Substitutions in an antibody against a nucleoside 2-deoxyribosyltransferase

A helical histidine, able both to stack against rings and to form hydrogen bonds, lies where the antibody's heavy and light chains meet on the target, a nucleoside 2-deoxyribosyltransferase from a Prolixibacteraceae bacterium.

Target sequence: MKIYISGKITGLKPEQFMPVFEKAESLLREAGYTNIVNPTKLGIHTGEDWSRAMAICMPELETCDAIYMLDNWRESFGARHELHRAMHRRIRIMFGPEDIN

Starting antibody Fv: VH: DVQLQESGPSLVKPSQTLSLTCSVTGDSISGEAWSWIRKFPGNRLEYMGFVYNPRVTYYNPSLKSRISITRDTSKNQYYLDLNSVTTEDTATYYCANFPLDYWGQGTLVTVSA VL: DIVLTQSPATLSVTPGNSVSLSCRASQSYDPYAHWYQQKSHESPRLLIKYNSELVSGIPSRFSGSGSGTDFTLSINSVETEDFGMYFCQQDSYYGETFGGGTKLEIK

Numbering runs sequentially along each chain and follows no antibody scheme. Every structure and every effect on binding here comes from computation, not experiment.

That histidine is target H88. At the start, heavy-chain F98 and P99 rest against it, while light-chain Y50 and D91 hydrogen-bond to it. The light chain also covers target F77, H81, H84 and R85, and the heavy chain reaches target W73, R74, M87, R90, I93, F95 and E98. Each round alters the parent sequence, meaning the best design so far, and is compared with it.

Would heavy-chain Y52F, N97D and P99T be considered affinity-maturing changes? No, they erode predicted affinity. Heavy-chain F52 still lies against target I93 and F95, heavy-chain T99 still meets target H88, and heavy-chain D97 gains a salt bridge to target R90. Light-chain Y32 slips off target H84, but the contacts do not clearly explain the decline.

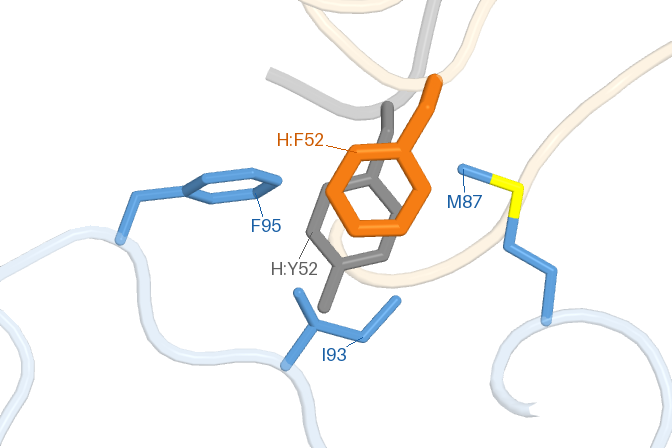
Heavy-chain Y52F is shown with the old side chain gray, the new one orange, and target M87, I93 and F95 blue. Dashes in these pictures mark polar contacts in a single prediction; the text counts only contacts that most of the models share.

Do heavy-chain E32Q and F50A with light-chain Y93H raise binding? They don't; they are predicted to lower it, and no reliable pose emerges. In the parent sequence, heavy-chain F50 covers target M87, and light-chain Y93 lies along target F77, H81 and H84. Shrinking both aromatic side chains probably leaves this helical face less well covered.

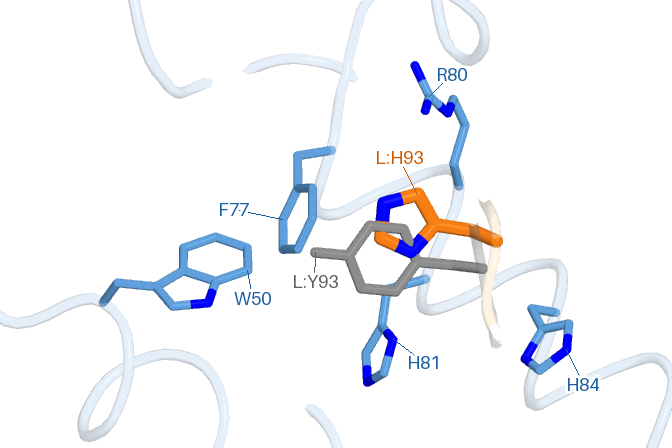
Light-chain Y93H is shown with target W50, F77, R80, H81 and H84.

Is this binder improved by heavy-chain R55G and F98H? It appears not; modelled binding worsens sharply, with no dependable pose. Glycine removes the arginine side chain that leans on target F95 and pairs with target E98, while histidine puts a more polar ring where phenylalanine meets target M87 and H88. Either could be responsible.

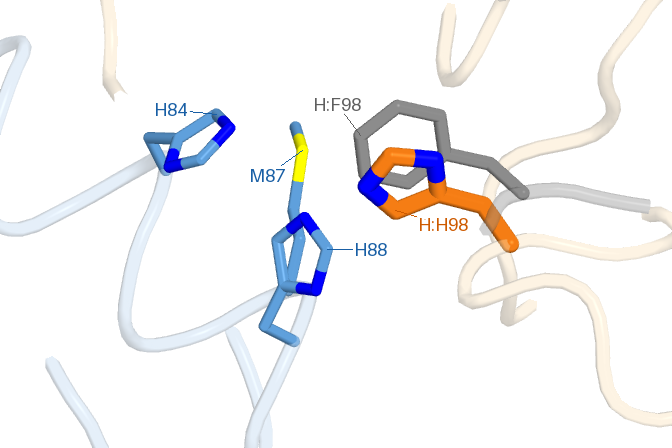
Heavy-chain F98H is shown with target H84, M87 and H88.

What's the predicted effect of heavy-chain E32Q and F98Y on binding? Positive. The glutamine settles against target R90, which the glutamate only grazes. The tyrosine keeps the ring contacts with target M87 and H88 and adds hydrogen bonds to target H84 and H88, although light-chain Y32 stops resting on target R85. A hydroxyl plausibly suits these histidines, but neither substitution is tested alone. Both enter the parent sequence.

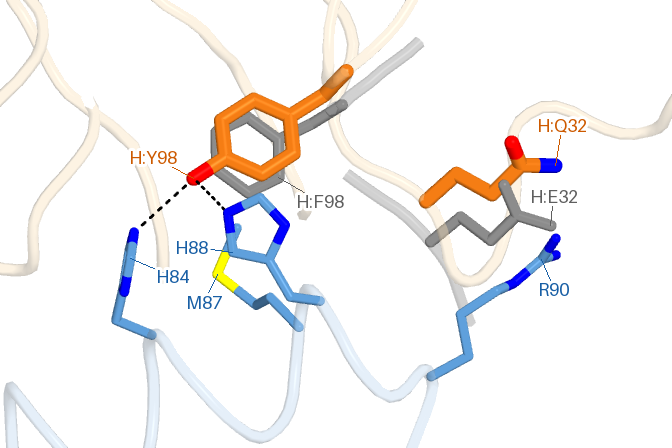
Heavy-chain F98Y and E32Q are shown with target H84, M87, H88 and R90.

Is the variant with heavy-chain G31A, R55T and Y98T going to bind worse? Yes, far worse in the prediction, which cannot place it reliably. Heavy-chain G31 only skims target R90, so the threonines are the likelier causes. One is probably too short to reach target E98, and the other lacks the ring that spans target M87 and H88.

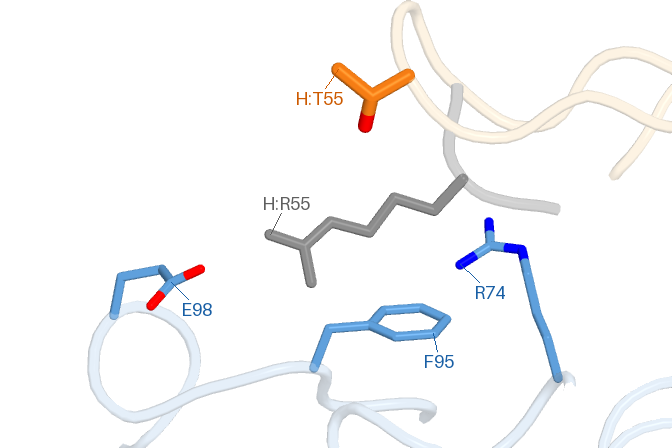
Heavy-chain R55T, laid onto the earlier design's pose, is shown with target R74, F95 and E98.

Would heavy-chain A33S and Y98D with light-chain S92L count as affinity maturation? No, predicted affinity erodes severely and the pose is uncertain. Heavy-chain A33 and light-chain S92 only brush target M87 and H84, respectively. The aspartate replaces an aromatic ring with a charge beside the greasy target M87, which may be costly to bury.

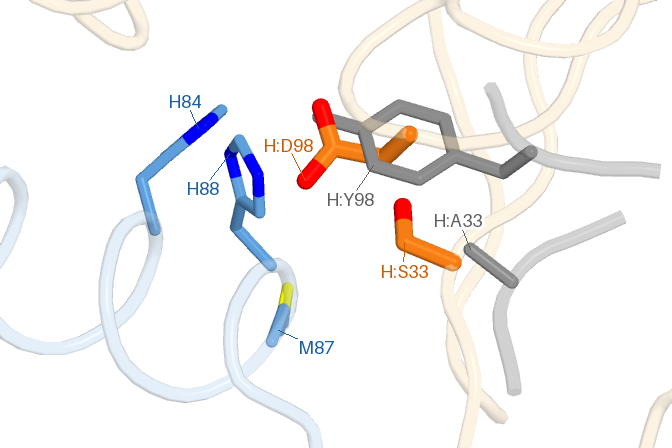
Heavy-chain Y98D and A33S are shown with target H84, M87 and H88.

Can you say whether light-chain S92Y and E96Y raise binding? They don't; computed binding falls steeply, leaving no trustworthy pose. Both original residues sit in CDR-L3, just within reach of target H84. Bulky rings may crowd this spot or reshape the loop.

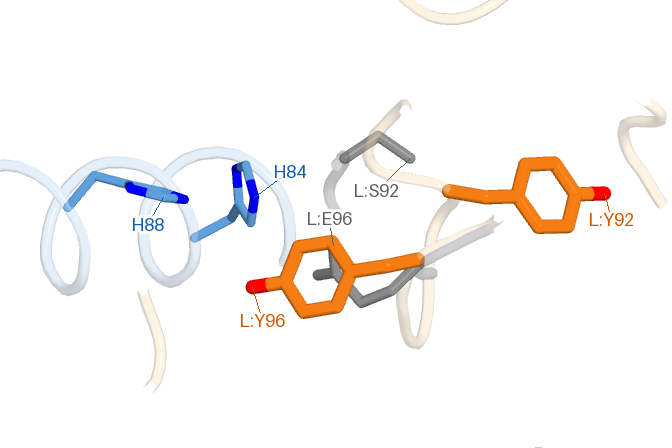
Light-chain E96Y and S92Y, laid onto the earlier design's pose, are shown with target H84 and H88.

Is the binder improved by heavy-chain R55S with light-chain D30Y and Y93L? It appears not; predicted binding worsens. The serine keeps a backbone hydrogen bond to target R74 but gives up target F95 and E98. Light-chain Y30 stays against target H81 without the aspartate's salt bridge to target R85. The leucine retains target F77 and H81 but loses target W50, R80 and H84. The cost may be spread over all three sites.

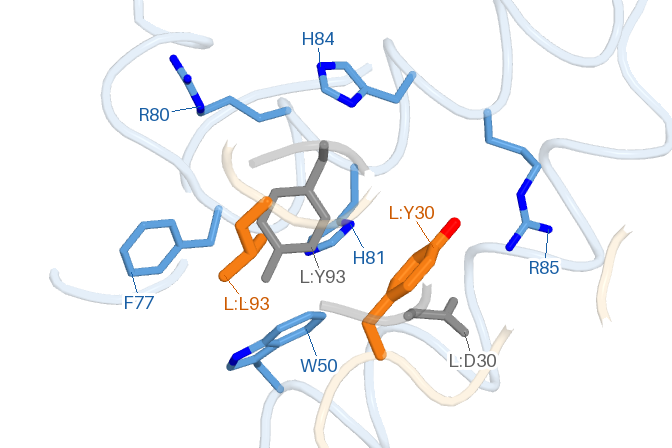
Light-chain Y93L and D30Y are shown with target W50, F77, R80, H81, H84 and R85.

What's the expected effect of heavy-chain T57I with light-chain D30S and D91E on binding? Strongly negative, and no clear pose results. Heavy-chain T57 has no lasting contact to lose. The serine removes a charge paired with target R85, and the glutamate lengthens a side chain that hydrogen-bonds to target H84 and H88. This round cannot separate their effects.

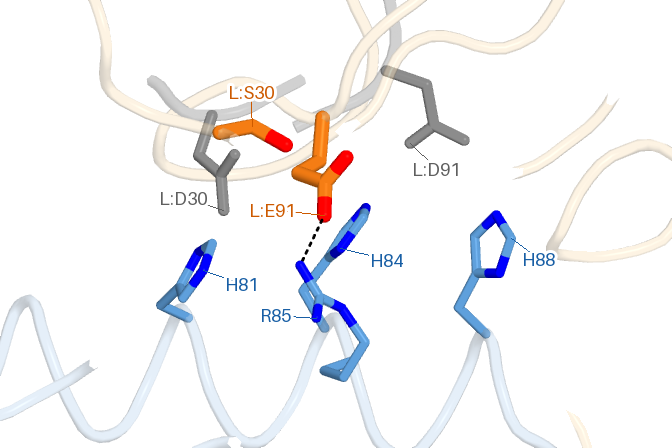
Light-chain D91E and D30S are shown with target H81, H84, R85 and H88.

Is the variant with heavy-chain G31S and light-chain D30N and D91E going to bind worse? Yes, it is predicted to. The serine makes no stable contact, and the asparagine keeps only a hydrogen bond to target R85. Light-chain E91 takes over that salt bridge and bonds to target H81 and H84, leaving target H88. The antibody shifts, and heavy-chain Y98 also loses its hydrogen bond to target H88, which may contribute.

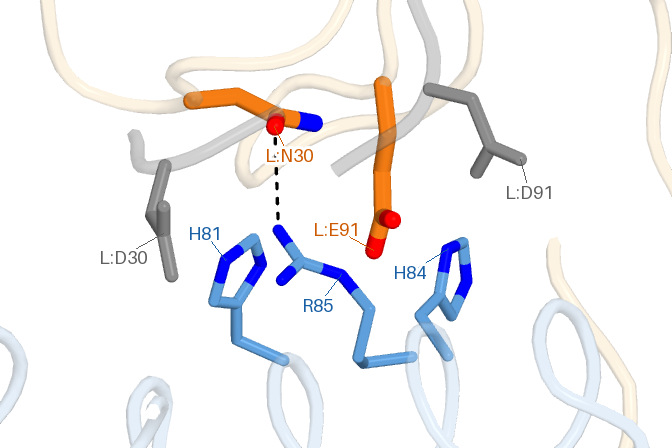
Light-chain D91E and D30N are shown with target H81, H84 and R85, with the old binder laid onto the new pose.

Would light-chain V55A and E96Y be considered affinity-maturing? No, they greatly erode modelled affinity. Light-chain position 55 has no persistent contact before or after. The new tyrosine presses on target H84, but light-chain Y32 comes away from target H88 and light-chain Y93 from target H81. The added ring may gain its contact at its neighbours' expense.

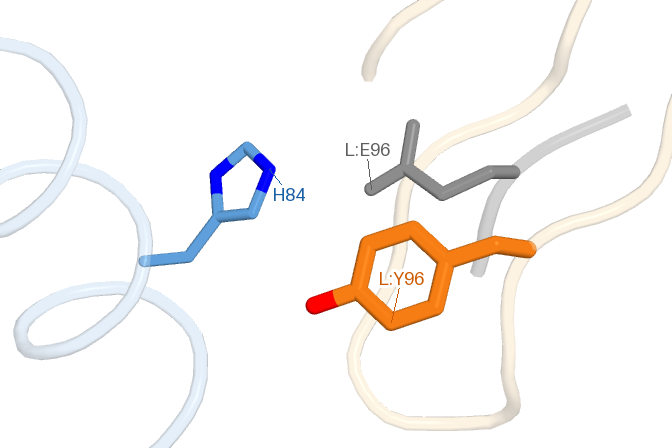
Light-chain E96Y is shown with target H84.

Do light-chain D30N and S92Y raise binding? They don't; they lower it greatly in the model. The asparagine loses the salt bridge to target R85 and scarcely reaches target H81, while the tyrosine finds no lasting partner. The antibody moves, and heavy-chain Y98 loses its hydrogen bond to target H84. A new salt bridge from light-chain E53 to target R89 apparently cannot compensate.

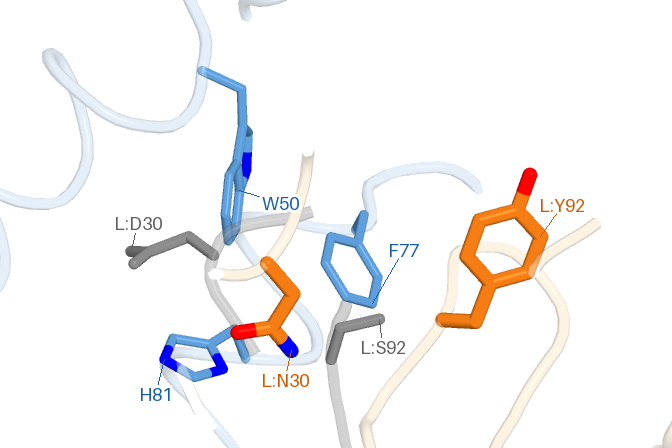
Light-chain D30N and S92Y are shown with target W50, F77 and H81, with the old binder laid onto the new pose.

Is this binder improved by heavy-chain Y98F and light-chain Y32I? It appears not; predicted binding is much worse. The phenylalanine lies against target H84, M87 and H88 but lacks the hydrogen-bonding hydroxyl. The isoleucine loses the old ring's hold on target H84, R85 and H88, and the pose changes. Together they probably loosen the grip on this helix.

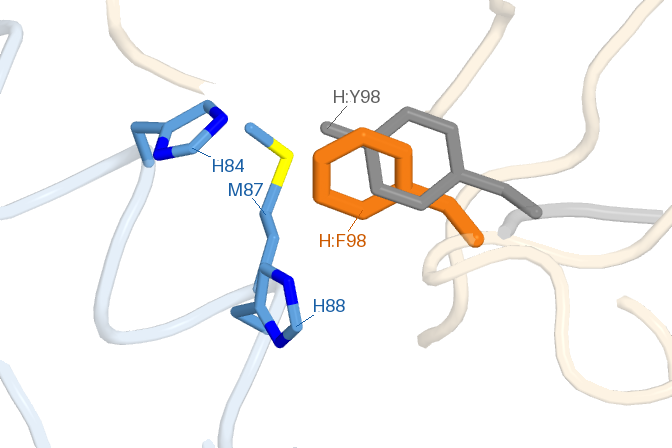
Heavy-chain Y98F is shown with target H84, M87 and H88.

What's the predicted effect of heavy-chain Y58E and P99A with light-chain D91E on binding? Strongly positive. Heavy-chain E58 touches and hydrogen-bonds to target H84, whereas the tyrosine has no regular partner. The alanine stays against target H88. Light-chain E91 trades hydrogen bonds with target H84 and H88 for a salt bridge to target R85, while resting on target H88.

Heavy-chain F50 and Y98 also close in on target H84, and heavy-chain A33 on target M87, although heavy-chain R55 no longer leans on target F95 or pairs with target E98. A closer fit around the helix may outweigh those losses. Light-chain D91E also appears in two losing rounds, so any benefit seems to depend on its company, perhaps including an intact light-chain D30. All three substitutions join the parent sequence.

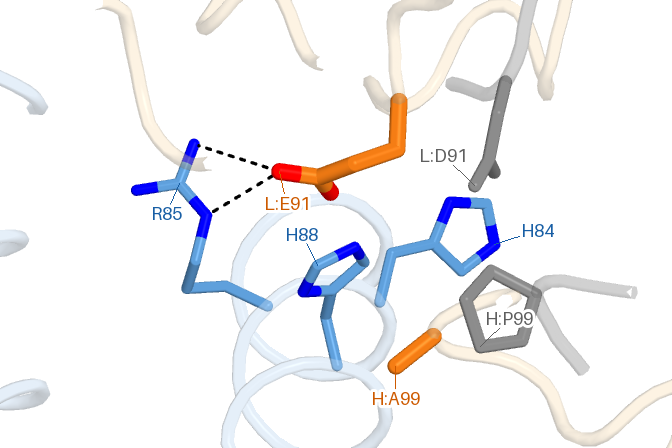
Light-chain D91E and heavy-chain P99A are shown with target H84, R85 and H88.

Is the variant with heavy-chain Y52S and Y98F going to bind worse? Yes, far worse by prediction, with no settled pose. Serine probably cannot replace the ring covering target M87, I93 and F95. Phenylalanine also removes a hydroxyl near target H84 and H88, so the blame cannot be assigned to one site.

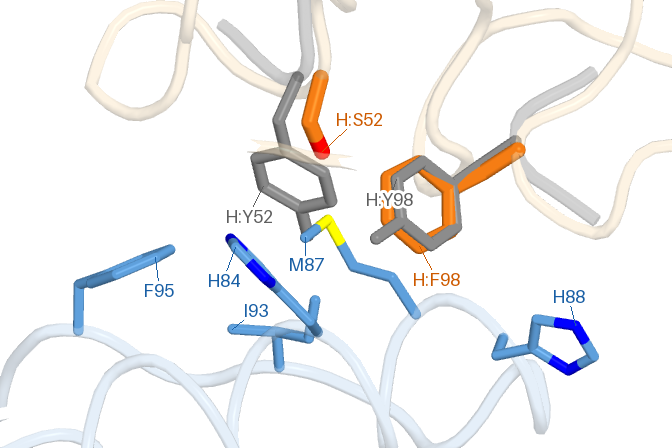
Heavy-chain Y98F and Y52S are shown with target H84, M87, H88, I93 and F95.

Would heavy-chain V56W and Y98N with light-chain Y29M mature affinity? No, expected affinity drops sharply and the pose is unresolved. Tryptophan may be too large where valine fits against target W73 and F95. Asparagine removes the ring lying on target H84, M87 and H88, and methionine removes the one meeting target W50.

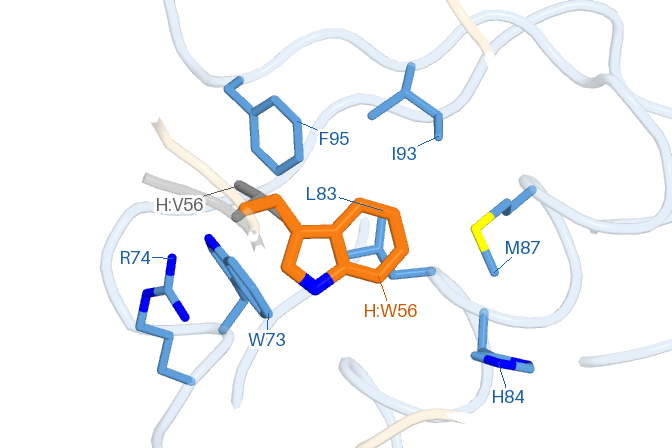
Heavy-chain V56W is shown with target W73, R74, L83, H84, M87, I93 and F95.

Can you say whether light-chain D30T, S92G and E96V raise binding? They don't; predicted binding is about flat, and the parent sequence stays. The threonine gives up the salt bridge to target R85, the glycine loses a backbone hydrogen bond to target H84, and the valine loses a faint touch there. The contacts do not explain this tolerance, though light-chain E91 may satisfy target R85 well enough.

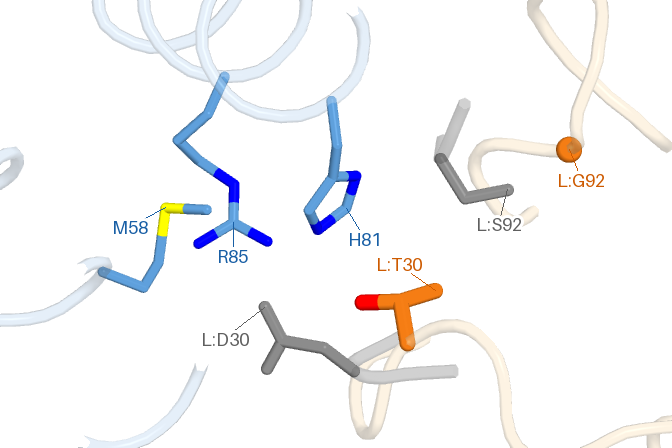
Light-chain D30T and S92G are shown with target M58, H81 and R85.

Is the binder improved by heavy-chain D27W and light-chain Y32D? It appears not; modelled binding hardly changes, and neither is kept. The tryptophan gains contact with target R90, and the aspartate replaces a ring contact on target R85 with a salt bridge. Light-chain E53 pairs with target R89, but light-chain K49 brings a like charge near that arginine, so gains and costs may cancel.

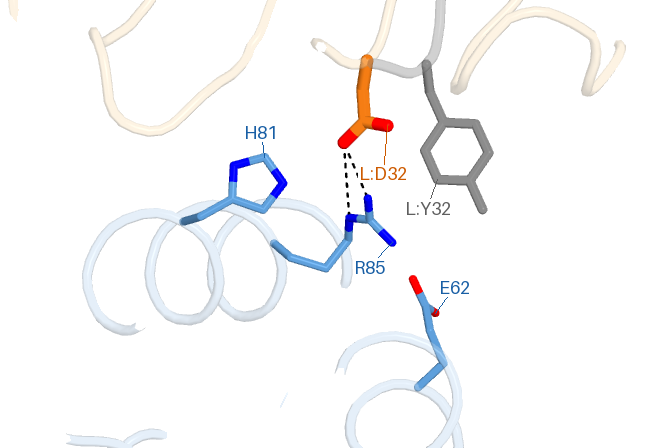
Light-chain Y32D is shown with target E62, H81 and R85.

The best design overall carries heavy-chain E32Q, Y58E, F98Y and P99A with light-chain D91E. It is predicted to bind far better than the start, through a confidently modelled interface.

Final sequence: VH: DVQLQESGPSLVKPSQTLSLTCSVTGDSISGQAWSWIRKFPGNRLEYMGFVYNPRVTEYNPSLKSRISITRDTSKNQYYLDLNSVTTEDTATYYCANYALDYWGQGTLVTVSA VL: DIVLTQSPATLSVTPGNSVSLSCRASQSYDPYAHWYQQKSHESPRLLIKYNSELVSGIPSRFSGSGSGTDFTLSINSVETEDFGMYFCQQESYYGETFGGGTKLEIK

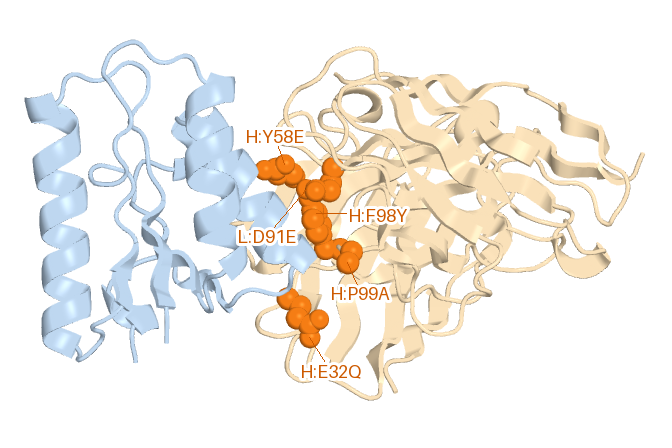
The whole final complex is shown with the target pale blue, the binder pale orange and the side chains that differ from the start as orange spheres.

The predictions favor a binder that encloses target H84, M87 and H88 with aromatic rings and hydrogen-bonding groups. Tyrosine is preferred at heavy-chain 98, supported by heavy-chain F50 and light-chain H34 and Y50. The best combination adds glutamate at heavy-chain 58 for target H84, a small residue at heavy-chain 99 beside target H88, and glutamate at light-chain 91 for target R85. Light-chain D30 also pairs with that arginine, though it appears replaceable in the final design. On the flanks, the predictions favor a ring at heavy-chain 52 and a compact hydrophobic residue at heavy-chain 56 around target F95, with tyrosines at light-chain 29 and 93 over the patch formed by target W50, F77 and H81.

Because the substitutions come in groups, the cautions are inferences. The predictions disfavor replacing heavy-chain Y98, shrinking the rings at heavy-chain 50 and 52 or light-chain 93, and putting bulky side chains at light-chain 92 and 96. Extra salt bridges to target R89 or R90 accompany no predicted gain, so the fit around the target's histidines comes first.